Researcher: An arginine sits on a helix beside a strand in this site, on a DUF5615 domain-containing protein from Pseudomonadota. The binder is a nanobody.

The target sequence is: MKLLLDENLSRRMLPSLEMDFPGSSQVALLGLEQVSDRRIWEYTKQRDYVIVTKDEDFHDLQAAWGYPPKVILLAMGNGSNQSIVQALCNSAEQLKRSLEDERIGLVELI

The starting nanobody is: QLQLVESGGGLVQPGGSLRLSCEASGFIDDIFSMGWYRQAPGKQRELVAFILGGVLKIYADSVKGRFTISRDNAKNTVYLQMNSLRPEDTAIYYCAKLRPGEDNPFNEANLYWGKGTPVTVSS

Structure prediction before any mutation:
């Protein structure tokens, strides 16, 4: 499972995510920082990314446009980069298992 | 002998709200992996909302934005706040808890089950 971090998440997390989520990236590194949400949606669908975001509006985007892509919503409050990496890595197997189910498009990490 | 006791079900009008509670007693560990499932007449039981490992919340697509799962560790209780209820939410709602060492809430064989509490949404 490879992750795409949205623009509000630091690309500095990527080295620490490589072991559990090989091939992960961030929107700025893919040239997606100034494109529409729809274009990001189509790109992530075609490249088999799971979106990681703090933006709760992704509930509405996924309702309108469906999945894939699937979404991990960070609902952890004021998390540091290190705490976010730790939460993702500690939950990696549970995230993979939950998001393999066809009936689940989004999970909240708390 | 774990017991899961649901409460808070009943009859409510469309657009209304209910809060379900599930108290765990006779416990063997903790309430970190517990949630709610429902079974409507003639349908398979489905996951509604689940807290996994105390850190992941999983919601069925049909309830996202309307239902909220929460827990109170001091009371060994998990709640389901159900808002904006619709007739299609009518079902028997079951509390469930993962067996120790299990982490897949979609494998129903790995769950301990409550007896269920009926919810009817009808005008």

How do they meet?

Modeller: The structures are computer models, and every binding effect is predicted from them rather than measured. With each chain numbered sequentially, that arginine is the target's R97. The binder's CDR3 lies against it, while CDR2 makes backbone hydrogen bonds to target E108 and I110.

Researcher: In CDR3, F106 rests against target D101 and I104. Is F106L worth making?

Modeller: Not for binding; no difference is expected, so F106 stays. Leucine keeps the contact with target D101 but loses I104, apparently at little cost.

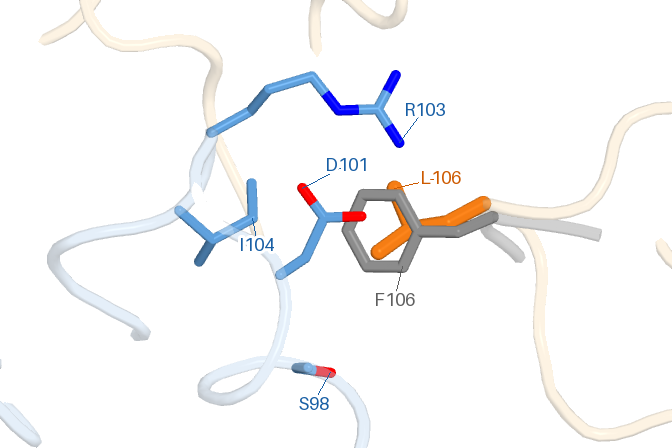
Binder change F106L, with the old side chain gray, the new one orange, and target S98, D101, R103 and I104 blue. Dashes in these pictures mark polar contacts in a single prediction; the text goes by what most predictions agree on, which may be fewer bonds.

Researcher: The binder's V55 pairs its backbone with target I110, and its N104 leans on target R97. What do V55W and N104W together do to affinity?

Modeller: They lower predicted affinity sharply. W55 keeps the backbone bond and hydrogen-bonds to target S91, and W104 meets target R97 and S98, but binder F106 leaves target D101. The bulky rings may fit poorly, though neither can be blamed alone.

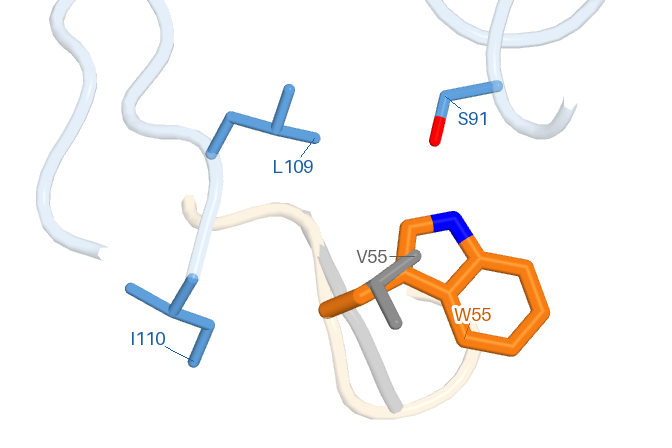
Binder change V55W beside target S91, L109 and I110.

Researcher: Binder G54 grazes target I110, and binder D103 lies against target R97 in a salt bridge. If built, would a G54K and D103A mutant beat the working design?

Modeller: Probably not; it is predicted to fall far short. K54 only brushes I110, and A103 hardly reaches R97. Binder D61 trades its hydrogen bond to target Y67 for a backbone bond to target R103, and CDR2 gains some packing. Losing the salt bridge plausibly hurts, but the lysine may contribute.

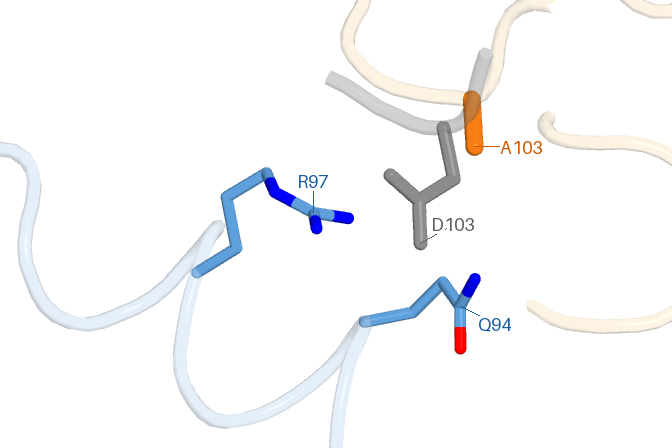
Binder change D103A with target Q94 and R97.

Researcher: Does D103G alone, replacing that salt-bridging aspartate, give better affinity than the working design?

Modeller: No, predicted affinity is poorer. Glycine makes scant contact with target R97, which suggests that the arginine needs a side chain to partner it. The loop may also become floppier.

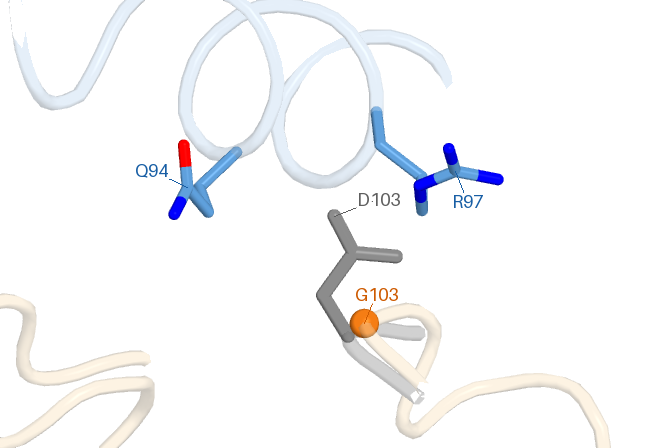
Binder change D103G near target Q94 and R97.

Researcher: In CDR2, L52 sits against target Q94. Would L52G be expected to raise or lower binding?

Modeller: Lower it, most likely, and by a lot. The mutant has no reliably modelled placement, so its contacts are unknown. Removing the leucine may leave a gap against the helix.

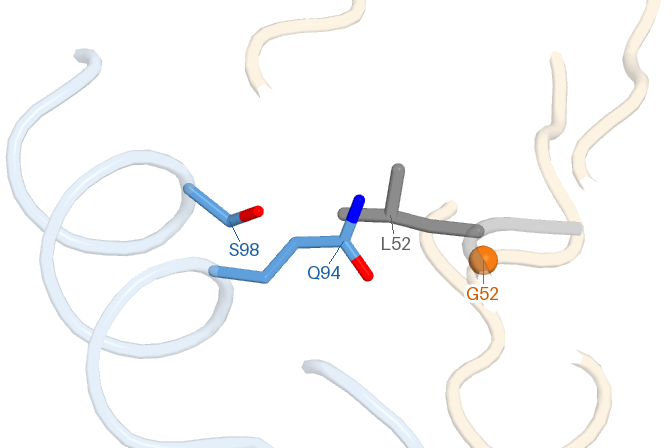
Binder change L52G with target Q94 and S98.

Researcher: Binder K57 bonds backbone to backbone with target E108 and lies along I110. I'm thinking about K57M. Worth it?

Modeller: Probably not; binding is predicted to fall. Methionine keeps both contacts, and its neighbours gain packing on target V107 and S98, so the contacts don't explain the drop. Perhaps lysine's positive charge matters near the acidic E108.

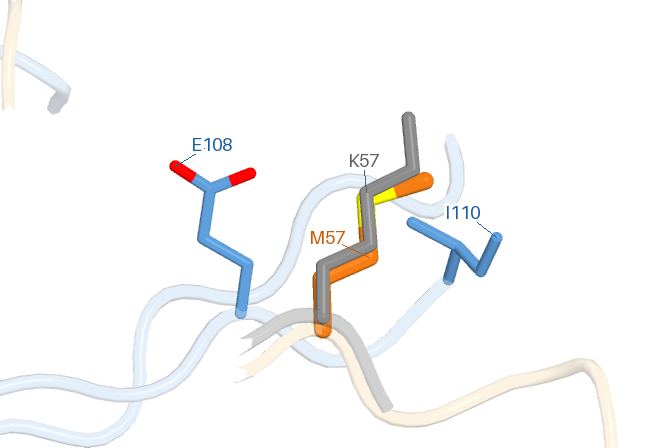
Binder change K57M beside target E108 and I110.

Researcher: Back at the salt bridge to target R97, what does D103Q do to the binder's affinity?

Modeller: Nothing meaningful; predicted affinity holds steady, and the aspartate stays. Glutamine hydrogen-bonds to R97, so a neutral polar partner seems able to stand in for a charged one.

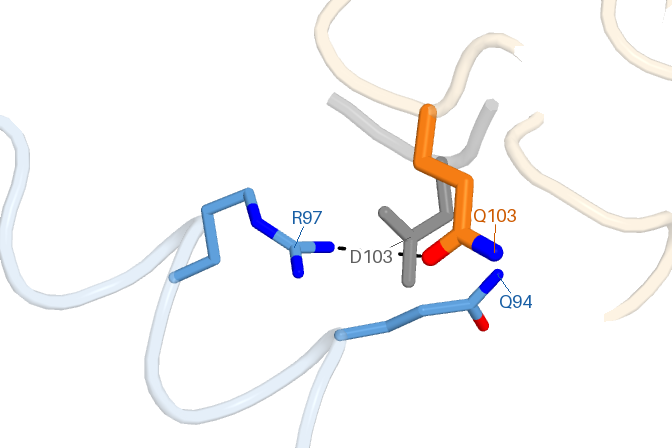
Binder change D103Q with target Q94 and R97.

Researcher: Binder G54 only skims target I110. Would a G54D mutant outdo the working design?

Modeller: Probably not; they are predicted to be even, so we still have the starting sequence. Aspartate also just skims I110, and binder D61 again swaps its bond to target Y67 for one to target R103. The new side chain seems to find little to engage.

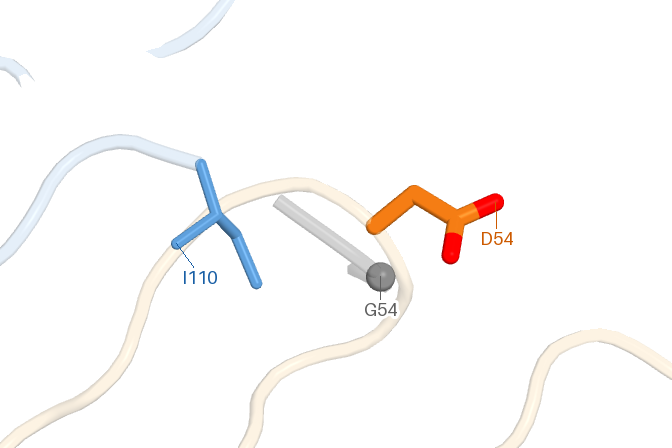
Binder change G54D near target I110.

Researcher: Binder L56 nestles among target Q94, L95 and L109. Does L56I give better affinity?

Modeller: Yes, predicted affinity is better, and this becomes the working design. Isoleucine keeps Q94 and L95 and reaches target V107, while binder V55 takes over L109. Branching closer to the backbone may suit this largely hydrophobic patch between helix and strand.

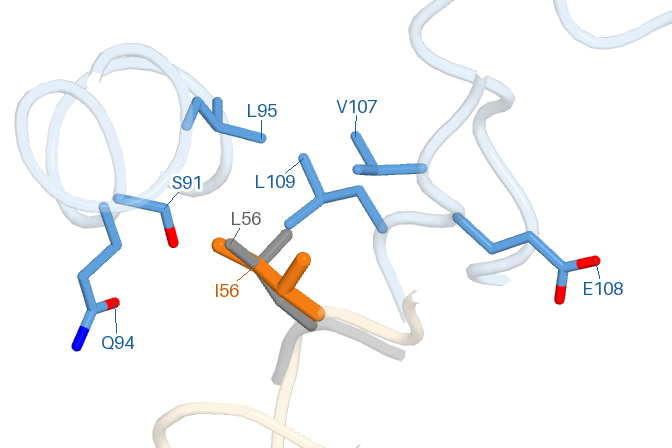
Binder change L56I among target Q94, L95, V107 and L109.

Researcher: Binder L52 touches target Q94, and binder D103 still forms its salt bridge with target R97. Would L52I plus D103N raise or lower binding?

Modeller: Raise it, the prediction says, and both changes carry forward. I52 stays on Q94, while N103 rests against R97 and gains a backbone hydrogen bond with Q94. Binder I58 also reaches target V107. A closer fit may outweigh the lost charge pairing, but neither change can take the credit alone.

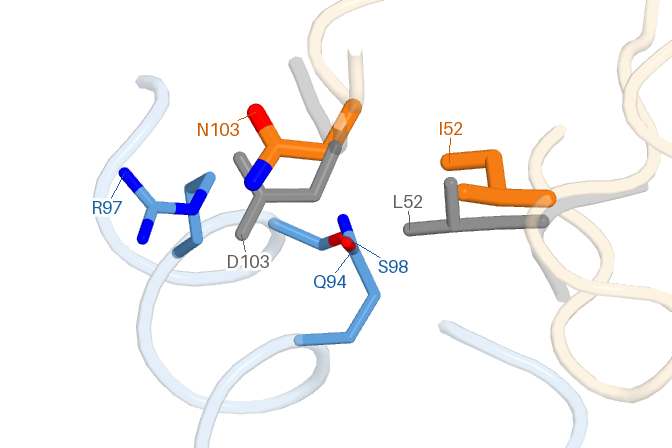
Binder changes D103N and L52I with target Q94, R97 and S98.

Researcher: Binder K57 has its backbone bond to target E108 and presses on E108 and I110. Binder Y59 now only brushes target I104 and E108. Is K57M with Y59T worthwhile?

Modeller: Probably not; weaker binding is expected. M57 retains the lysine's contacts, and T59 has no lasting contact with the target. Since K57M was unfavorable alone, the lost charge is again a suspect, with the threonine's share unclear.

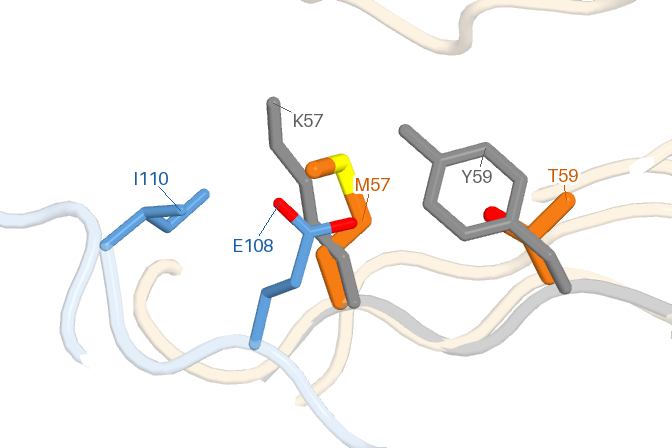
Binder changes K57M and Y59T near target E108 and I110.

Researcher: Take that lightly engaged Y59 again, along with binder N103, which touches target R97 and has the backbone bond with Q94. What do Y59N and N103S do to affinity?

Modeller: They lower it in the prediction. N59 stays at the fringe of target I104 and E108, while S103 keeps the Q94 bond and hydrogen-bonds to R97 without packing against it. Serine may be too short to do both, though losing the tyrosine could also matter.

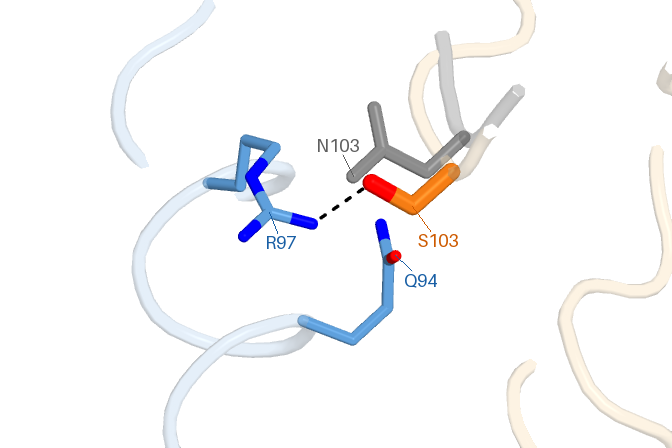
Binder change N103S beside target Q94 and R97.

Researcher: Binder I58 lies against target I104 and V107. Assuming I58S were built, would it beat the working design?

Modeller: Probably not; its computed binding falls short. Serine only grazes target S98, I104, L106 and V107. Other contacts rearrange, and binder N103 loses its bond with target Q94. A small polar group probably leaves this hydrophobic surface poorly covered.

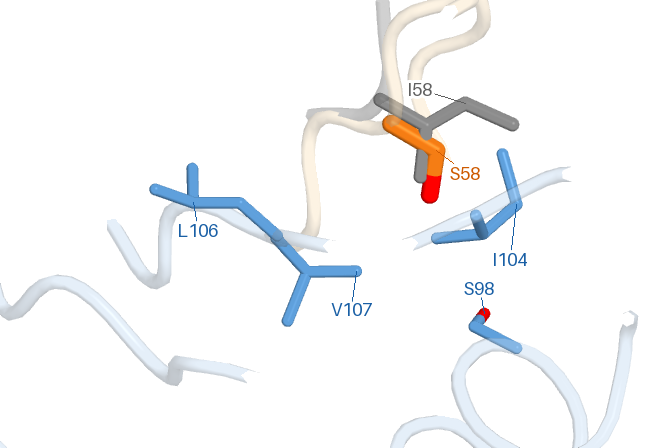
Binder change I58S among target S98, I104, L106 and V107.

Researcher: In the working design, F106 now contacts target D101, R103 and I104. Does F106L give better affinity here?

Modeller: Yes, better modelled affinity, so it joins the working design. Leucine keeps those contacts and adds a backbone hydrogen bond with target R103, although binder V55 slips off target L109. The same change was neutral earlier, so the intervening changes may have positioned CDR3 to suit the smaller side chain.

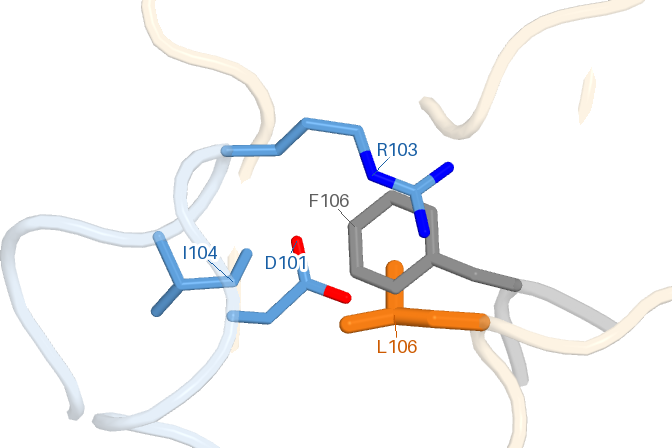
Binder change F106L with target D101, R103 and I104.

Researcher: Binder V55 holds target I110 through the backbone. Would V55T raise or lower binding?

Modeller: Neither; predicted binding is about the same, and valine stays. Threonine has a similar shape and keeps the backbone bond, which is probably this position's main contribution.

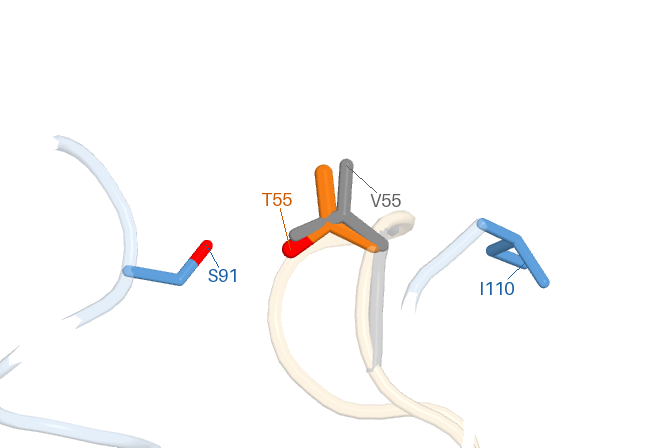
Binder change V55T near target S91 and I110.

Researcher: Binder I52 rests on target Q94. Is I52V worth making?

Modeller: Probably not; a loss of binding is predicted. Valine still touches Q94, and binder V55 regains target L109, so the contacts offer no clear cause. Together with the glycine result, it suggests that this position needs the bulk of leucine or isoleucine.

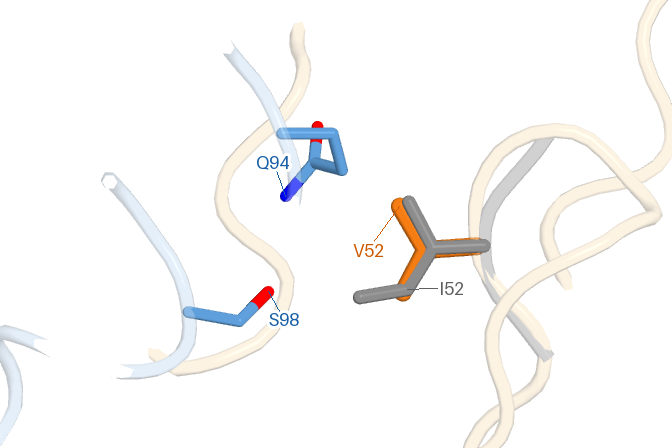
Binder change I52V beside target Q94 and S98.

Researcher: Which design comes out best overall?

Modeller: The one carrying L52I, L56I, D103N and F106L. It is predicted to bind far better than the start, and its interface is modelled with confidence.

Its sequence is: QLQLVESGGGLVQPGGSLRLSCEASGFIDDIFSMGWYRQAPGKQRELVAFIIGGVIKIYADSVKGRFTISRDNAKNTVYLQMNSLRPEDTAIYYCAKLRPGENNPLNEANLYWGKGTPVTVSS

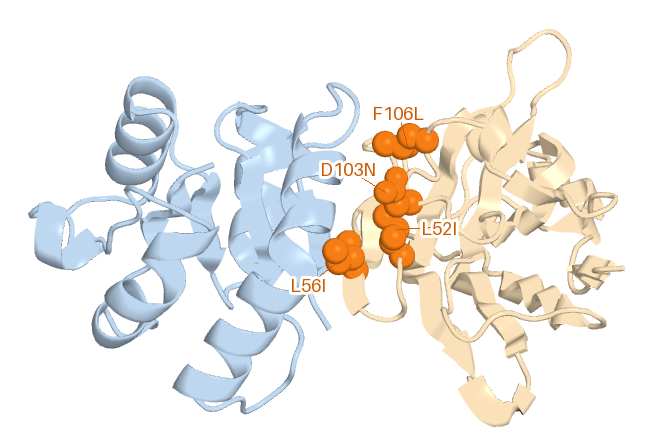
The whole final complex, with the target pale blue, the binder pale orange, and side chains that differ from the start as orange spheres.

Researcher: So what does this target want from a binder?

Modeller: The predictions favor a CDR2 whose backbone at 55 and 57 pairs with target I110 and E108, with branched hydrophobic side chains alongside. Isoleucine suits binder position 52 against target Q94, position 56 against Q94, L95 and V107, and position 58 against I104 and V107. Lysine is preferred to methionine at 57, while 55 accepts valine or threonine.

In CDR3, they favor a polar side chain at 103 long enough to engage target R97, and, with the other changes in place, leucine at 106 against target D101, R103 and I104. The binder's framework adds hydrogen bonds from D61 to target Y67 and from K64 to target Q62, though no mutant tests those positions.

The predictions argue against shrinking binder positions 52 or 58, stripping the side chain from 103, or putting tryptophans at both 55 and 104. They also show that extra contacts need not improve computed binding, and that a neutral change can be worth revisiting once its surroundings differ.